# Mutating a minibinder against a UspA domain-containing protein

A phenylalanine projected from a helix of the target, a UspA domain-containing protein from Nitrobacteraceae, where both strands and the helix of a 64-residue minibinder converged on it. All structures and outcomes described here were predicted by computation rather than measured.

Target sequence: MATVFEMEQERATERSAAALAVFETEARKAEIPYGCRSIQDLPAEAASAVGAAARLYDLTVVLQPDTAQDSFDNATSTQILLQAGGPVLVIPHIFKGAFRPRRIGICWDGSRSAARAVKDAKPLLSGAEAVVVISINEVQVAPAEASAQNLMKHMGRSEIATTLIELTAERSEVQPSILSLAADEGLDMLVMGAYGHSRIREGLFGGVTREMLNTMTVPALMSH

Starting binder: MRGRFEVELVRDDKSDDSELDVKRLALFIIDWLRRYLKRNRRKGKRRNGRVKFIYANSRNRREI

In silico complex, binder last:
């Protein structure tokens, strides 16, 4: 038992060292200033430490959890989203293309977190060729002052032209509709709010955060 | 105007293909960051970029 535990710790240390070496090699080739750190801790403590560090960065990038292996749930990603205080870009494990978001979809429900996500997405939105505002069930969910039309006017004042797609969908069909729309419109990235203060106040797209993390097909920038 | 754009890249300890995932993620975000910095220089903005890589080992078996 102690010998098996010691071997597992040694393997974990070796995996960590190998991962850091791979990253360091790529960062040196690209001549980008960099730092490296490994954390060994319980899942909640590691996620808390990552989230705390994220507060001092402009963008946090994570890989989607691989739910097929089921040794972890989405707890780490959830804690990072809740703790980061800024944008978290989640990369689907099935996403193979270059990260060059040309056509970006904004999931807009007029919520505080959706508004935060749009503000946080500016560095990525400024490089896009097309920005599509996706509004589902607007009459039921969005305050009149925070309509999709008002978002489009707001974006236009920042010289970001947008188009609008409006849909009505049952609550259980909201996530599938987002994914289908992303495929049909050739979207390379989504922007959406994540989690609310409570289930009642999450807004439409905040309420589908867990489903998105489980089924996403394109990178998603999420802010709480 | 001067400023910094700093990215935190996070990878948690998972299964046997972790090295491929790290290289893929590094190339993804470094390439994007370099293009972003270049675009900002064309607009007369001087920004420094940096990437901090964090590898998190948080396996369940440690709880035994």
């Amino acid at each position: 038992m102690a010998t098996v535990f010691e071997m597992e710790q040694e393997r974990a240390t070796e995996r960590s060292a190998a991962a850091l070496a791979v990253f360091e090699t790529e960062a040196r080739k690209a001549e980008i200033p960099y730092g490296c750190r490994s954390i060994q801790d319980l899942p909640a403590e590691a996620a808390s430490a990552v989230g705390a560090a994220a507060r001092l960065y402009d963008l946090t990038v994570v890989l989607q959890p691989d739910t097929a292996q089921d040794s972890f749930d989405n707890a780490t990603s959830t804690q990072i989203l809740l703790q980061a205080g800024g944008p978290v870009l989640v990369i689907p494990h099935i996403f193979k293309g270059a990260f060059r978001p040309r056509r970006i979809g904004i999931c807009w429900d007029g919520s505080r977190s959706a508004a935060r996500a749009v503000k946080d997405a500016k560095p990525l939105l400024s490089g896009a060729e097309a920005v599509v505002v996706i509004s589902i069930n607007e009459v039921q969910v969005a305050p009149a002052e925070a309509s999709a039309q008002n978002l489009m006017k707001h974006m236009g004042r920042s010289e970001i032209a947008t188009t609008l797609i409006e849909l009505t969908a049952e609550r259980s069909e909201v996530q599938p509709s987002i994914l289908s729309l992303a495929a049909d419109e050739g979207l390379d990235m989504l922007v959406m709010g994540a989690y609310g203060h409570s289930r009642i106040r999450e807004g439409l797209f905040g309420g589908v955060t867990r489903e998105m993390l489980n089924t996403m097909t394109v990178p998603a920038l999420m802010s709480h | 105007m001067r400023g910094r754009f700093e990215v935190e890249l996070v990878r948690d300890d998972k299964s046997d293909d972790s090295e491929l995932d790290v290289k893929r993620l590094a190339l993804f975000i470094i390439d994007w960051l370099r293009r972003y910095l270049k675009r900002n220089r064309r607009k007369g903005k001087r920004r420094n970029g940096r990437v901090k890589f964090i590898y998190a080992n948080s396996r369940n078996r440690r709880e035994i």

Around this residue, target Phe23, the binder's first strand paired with the target backbone at Asp58 to Val61, and its second at Pro33 to Ile39. Each round mutated the incumbent, the best design so far. Residues below belong to the binder unless assigned to the target.

## Round 1: Arg35Glu, Arg39Asn and Arg61Lys

The complex bearing Arg35Glu, Arg39Asn and Arg61Lys was predicted to be about as tight as the starting one, which remained the incumbent. The helix gave up hydrogen bonds to the backbone of target Phe99 and Pro123, but also shed a positive charge beside target Arg100, so the effects may have cancelled. Loop position 61 made no lasting contact in either form.

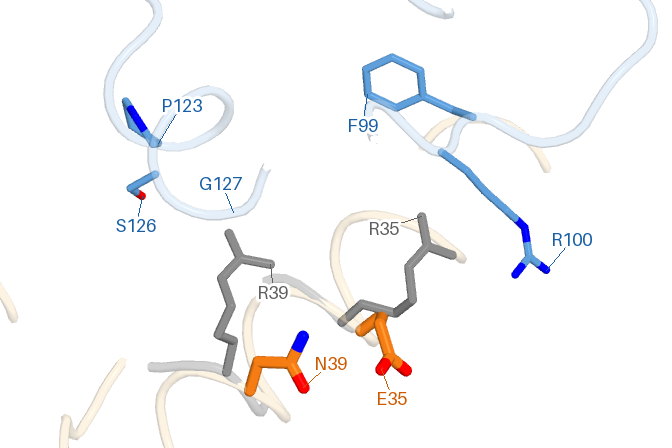
Arg35Glu and Arg39Asn near target Phe99, Arg100 and Pro123, with old side chains gray, new ones orange and target residues blue. These views use one predicted model apiece and draw its polar contacts as dashes; the discussion ignores those that don't recur across predictions.

## Round 2: Leu25Asp, Lys52Leu and Glu63Ser

It seemed from the prediction that Leu25Asp, Lys52Leu and Glu63Ser were highly unfavorable to binding, and they were discarded. The variant could not be placed reliably. Leu25, in the helix, had rested against target Leu63 and Ile91, and burying a carboxylate there would plausibly be costly.

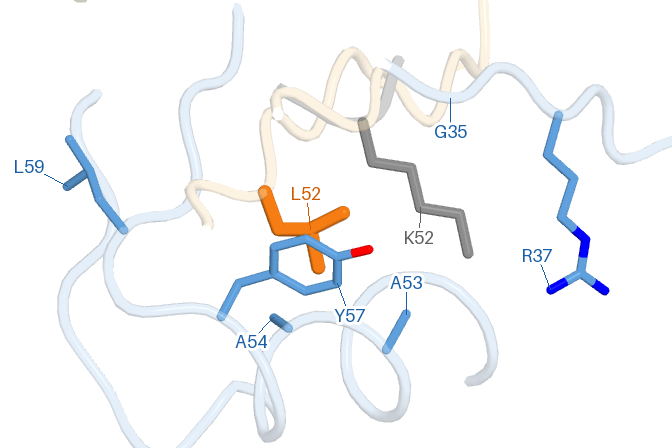
Lys52Leu, laid onto the earlier pose, near target Arg37 and Tyr57.

## Round 3: Val7Phe, Val10Trp and Ala26Asn

For this binder, Val7Phe, Val10Trp and Ala26Asn were predicted to hinder binding severely, and the incumbent stood. Phe7 and Asn26 kept their predecessors' partners, while Trp10 additionally reached target Thr76 and Ile80. However, Trp32 and Tyr36 left target Pro123, suggesting that the added bulk displaced the helix.

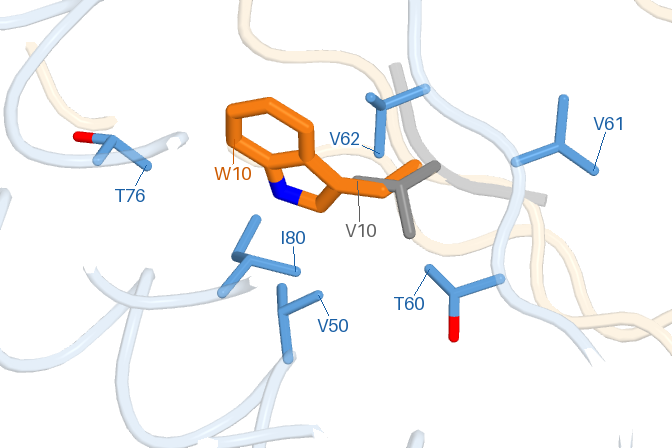
Val10Trp among target Val50, Val62, Thr76 and Ile80.

## Round 4: Lys23Arg, Lys52Met and Asn57Asp

Consider Lys23Arg, Lys52Met and Asn57Asp, which greatly worsened predicted binding and were dropped. Lys23 had touched target Glu26, Lys52 target Tyr57, and Asn57 target Ile39 and Gln40. No dependable arrangement emerged for the variant, so contacts could not explain the loss.

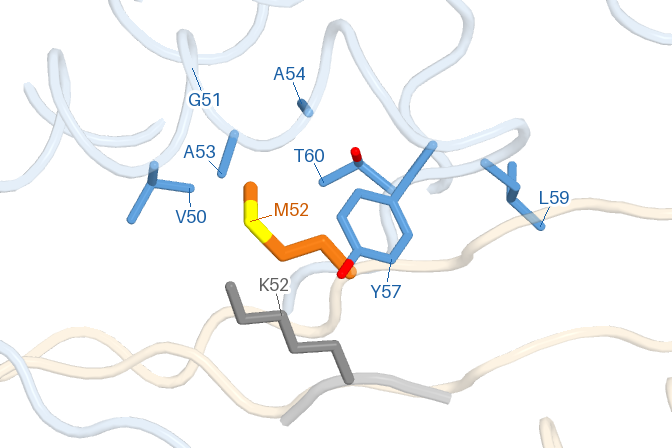
Lys52Met, laid onto the earlier pose, near target Ala53, Ala54 and Tyr57.

## Round 5: Glu8Leu, Lys43Gln and Lys52Phe

Predicted binding under Glu8Leu, Lys43Gln and Lys52Phe was improved, and this variant became the incumbent. Leu8 lost the glutamate's hydrogen bond to target Thr60 but kept its packing against target Ala53, Ala54 and Tyr57, a largely nonpolar patch. On the second strand, Phe52 removed a like charge near target Arg37 and lay across target Gly35 to Arg37 and Tyr57. Either exchange of charge for hydrophobic surface may have helped; position 43 stayed off the interface.

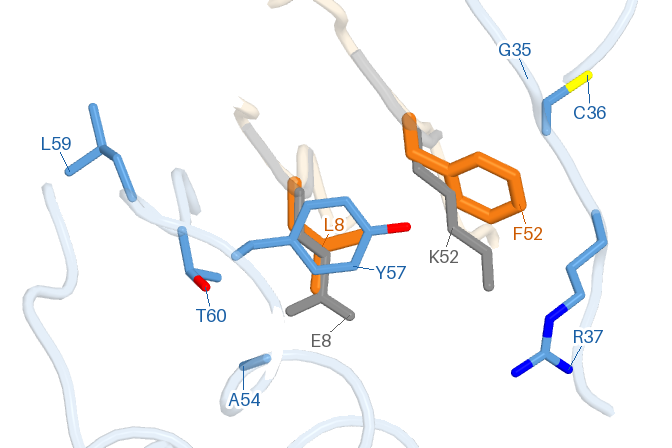
Glu8Leu and Lys52Phe with target Arg37, Ala54, Tyr57 and Thr60.

## Round 6: Asp13Glu, Leu33Ala and Arg61Tyr

Asp13Glu, Leu33Ala and Arg61Tyr were computed to be a probable impairment and were not kept. Glu13 preserved the salt bridge to target Arg15, but Ala33 no longer reached target Ile32, and Tyr61 traded packing on target Gln40 for a glancing approach to target Leu42 and Pro43. The lost packing may account for the decline.

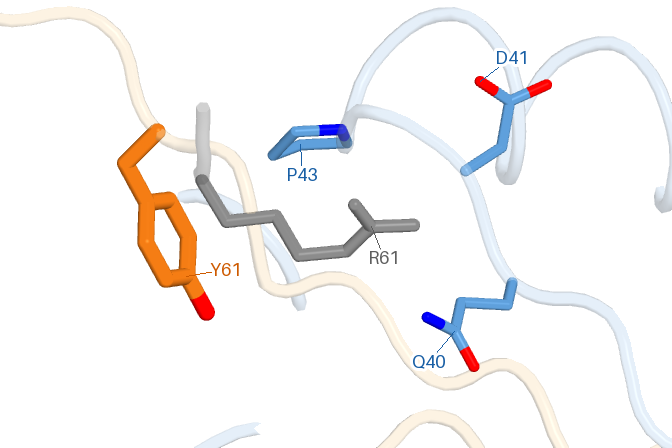
Arg61Tyr near target Gln40, Asp41 and Pro43.

## Round 7: Glu6Tyr, Val51Leu and Asn60Gly

The complex bearing Glu6Tyr, Val51Leu and Asn60Gly was predicted to be tighter, and all three were carried forward. Tyr6 retained the strand pairing and the contact with target Tyr57. The longer Leu51 reached target Ile32 as well as target Phe23, perhaps filling that hydrophobic corner better, while loop position 60 remained peripheral. No single mutation could be credited.

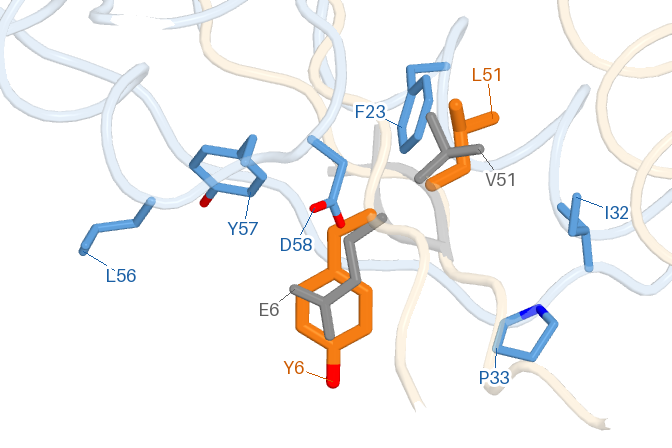
Val51Leu and Glu6Tyr with target Phe23, Ile32 and Tyr57.

## Round 8: Tyr6Ile, Leu25Phe and Arg34Glu

In the model, Tyr6Ile, Leu25Phe and Arg34Glu seemed strongly unfavorable to binding, and the incumbent remained. Ile6 took over Leu8's former site, pairing with target Leu59 and Val61, which implied that the first strand had slipped by two residues. Phe25 added target Ile91, and position 34 stayed marginal. The slip may have been the cost, though its cause was not isolated.

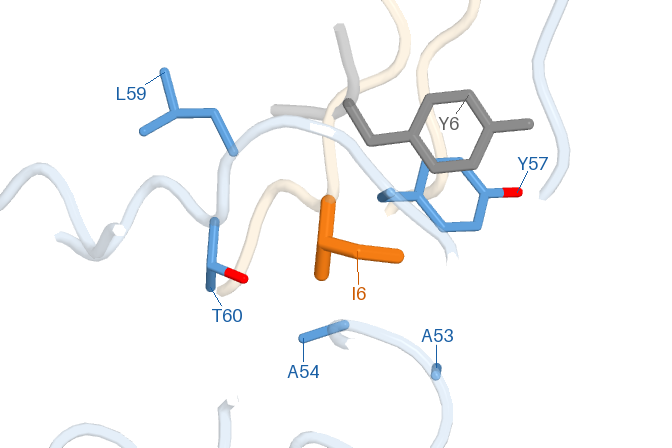
Tyr6Ile near target Ala54, Tyr57 and Thr60, with the old binder laid onto the new pose.

## Round 9: Leu9Pro, Leu51Gln and Asn57Ser

For this binder, Leu9Pro, Leu51Gln and Asn57Ser greatly hindered modelled binding and were rejected. No trustworthy placement was found. Both leucines had contacted target Phe23; proline probably distorted the first strand, and glutamine would have brought a polar group into a nonpolar corner.

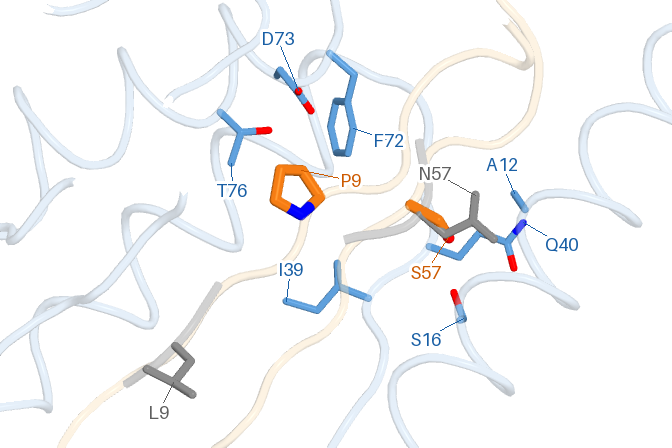
Asn57Ser and Leu9Pro with target Ala12, Ser16, Ile39 and Thr76.

## Round 10: Lys23His, Asn57Ser and Arg61Leu

Predicted binding under Lys23His, Asn57Ser and Arg61Leu was preserved, leaving the incumbent in place. Ser57 kept its backbone pairing but lost hydrogen bonds to target Ala12 and Ser16. Possibly in compensation, His23 hydrogen-bonded to target Glu26, and Leu61 spread from target Leu42 onto target Gln40 and Asp41. Asn57Ser alone was therefore unlikely to explain round 9.

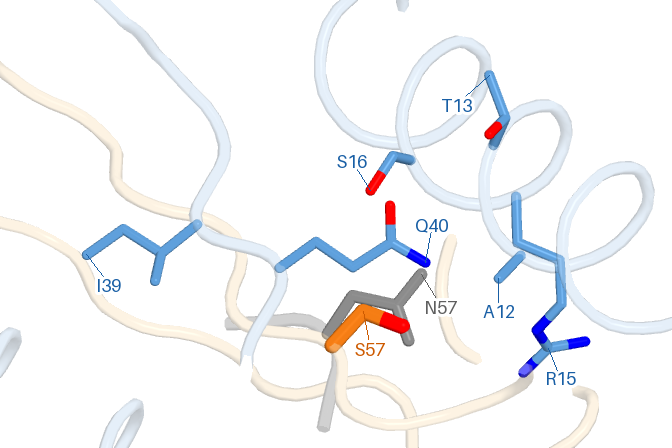
Asn57Ser near target Ala12, Ser16 and Gln40.

## Round 11: Leu8Tyr, Ile30Met and Glu63Tyr

For Leu8Tyr, Ile30Met and Glu63Tyr, the prediction was a large impairment, and none was retained. Each gained contacts: Tyr8 with target Val50, Met30 with target Phe23 and Ile32, and Tyr63 with target Phe5. Yet Val7 left target Leu59, and Arg24 lost hydrogen bonds to target Pro92 and His93, so the new side chains may have unsettled the surrounding fit.

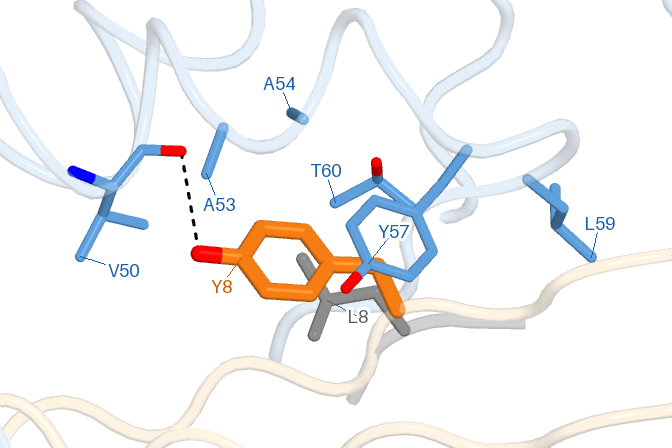
Leu8Tyr among target Val50, Ala53, Ala54 and Tyr57.

## Round 12: Trp32Tyr, Tyr55Gly and Asn57Thr

The complex bearing Trp32Tyr, Tyr55Gly and Asn57Thr was expected to be far looser, and the incumbent stayed. The smaller Tyr32 lost target Pro101 and Pro123, Gly55 lost target Ser16 and Ala19, and Thr57 lost hydrogen bonds to target Ala12 and Ser16. Backbone pairing survived, suggesting that it was insufficient without side-chain support.

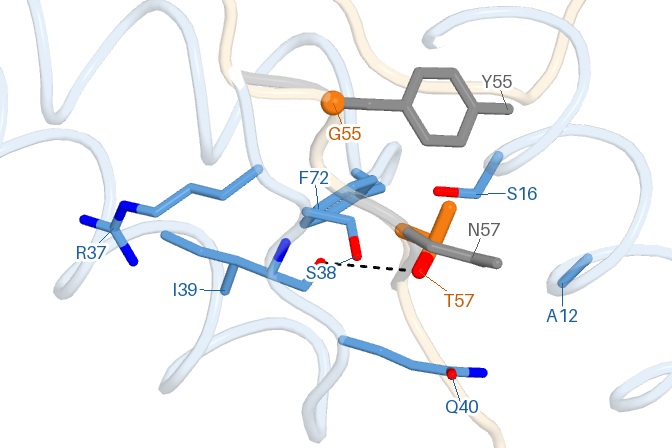
Asn57Thr and Tyr55Gly with target Ala12, Ser16 and Ile39.

## Round 13: Arg4Phe, Leu33Phe and Arg50Leu

It seemed that Arg4Phe, Leu33Phe and Arg50Leu were unfavorable to computed binding, and they were set aside. Position 4 still only grazed target Asp58, Phe33 still met target Ile32, and Leu50 forfeited a hydrogen bond to the backbone of target Tyr34. That loss, or the withdrawal of Leu25 and Phe28 from target Val61, may have contributed.

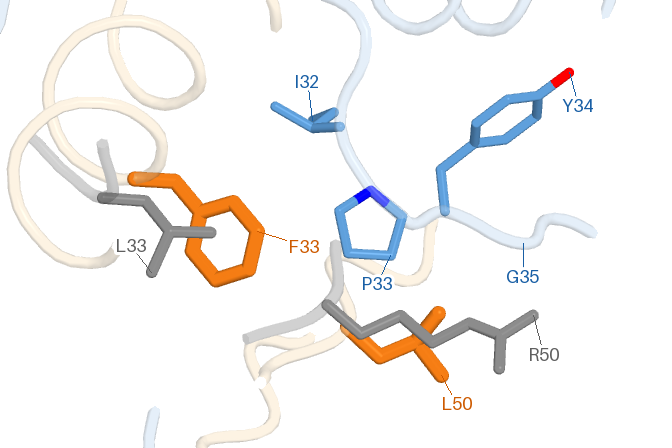
Arg50Leu and Leu33Phe beside target Ile32, Pro33 and Tyr34.

## Round 14: Phe5Leu, Asp12Thr and Phe28Leu

Consider Phe5Leu, Asp12Thr and Phe28Leu, which tended to leave predicted binding alone and were not adopted. Leu5 relinquished target Leu59 and Pro123, and Leu28 relinquished target Val61, Leu89 and Pro219. Thr12, at a previously marginal position, packed against target Phe72 and hydrogen-bonded to target Asp73, perhaps offsetting those losses.

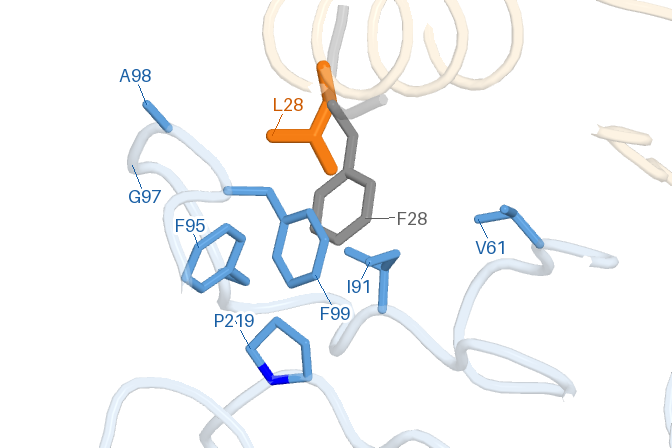
Phe28Leu among target Val61, Ile91, Phe95 and Phe99.

## Round 15: Arg35Asn, Phe52Leu and Ile54Met

Modelled binding under Arg35Asn, Phe52Leu and Ile54Met was impaired, and the incumbent held. Asn35 removed a like charge near target Arg100, Leu52 added target Cys36, and Met54 added target Val50 and Ala53. These contacts did not explain the decline, although an aromatic ring at position 52 may suit target Tyr57 better.

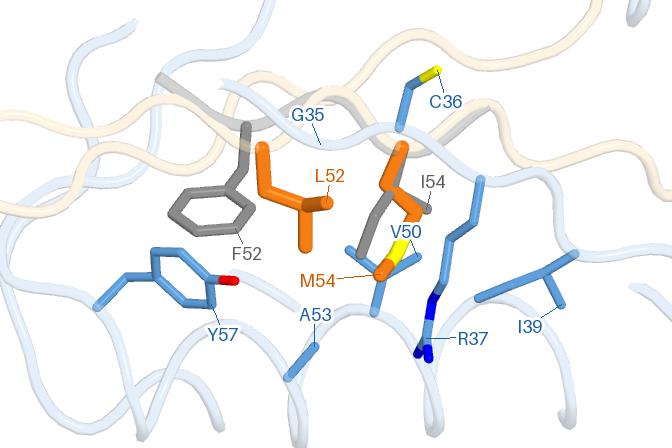
Ile54Met and Phe52Leu with target Cys36, Val50, Ala53 and Tyr57.

## The final design and the target's preferences

The best design overall came from round 7 and was predicted to bind better than the start. It carried Glu6Tyr, Glu8Leu, Lys43Gln, Val51Leu, Lys52Phe and Asn60Gly.

Final binder: MRGRFYVLLVRDDKSDDSELDVKRLALFIIDWLRRYLKRNRRQGKRRNGRLFFIYANSRGRREI

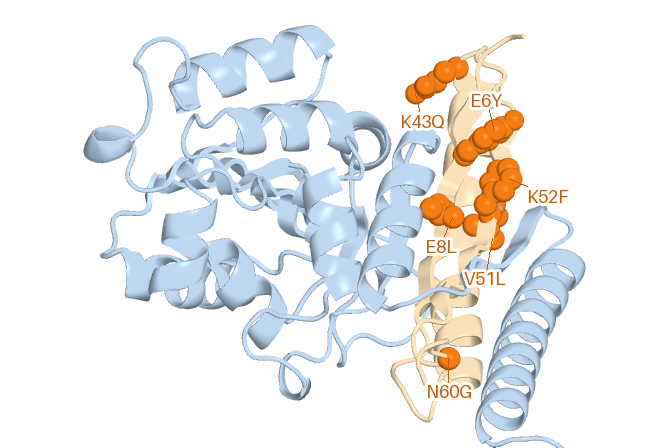
The final complex, with the target pale blue, the binder pale orange and side chains differing from the start as orange spheres.

Because mutations always came in groups, individual preferences remained inferences. The predictions favored two strands paired in register with the target, bearing Leu8 and the aromatic Tyr6 and Phe52 around target Tyr57, and Leu9 and Leu51 against target Phe23. They also favored keeping Tyr55 against target Ser16 and Ala19, and a hydrophobic helix face with leucines at 25 and 33 and the large Trp32 between target Phe99 and Pro123.

Leucines at 5 and 28 and serine at 57 were tolerated in the combinations tried. The predictions disfavored sets that put proline in the first strand, placed charged or polar groups at 25 or 51, trimmed positions 32, 33 or 55, or introduced bulky aromatics at 7, 8, 10, 25 or 33, even where these added contacts.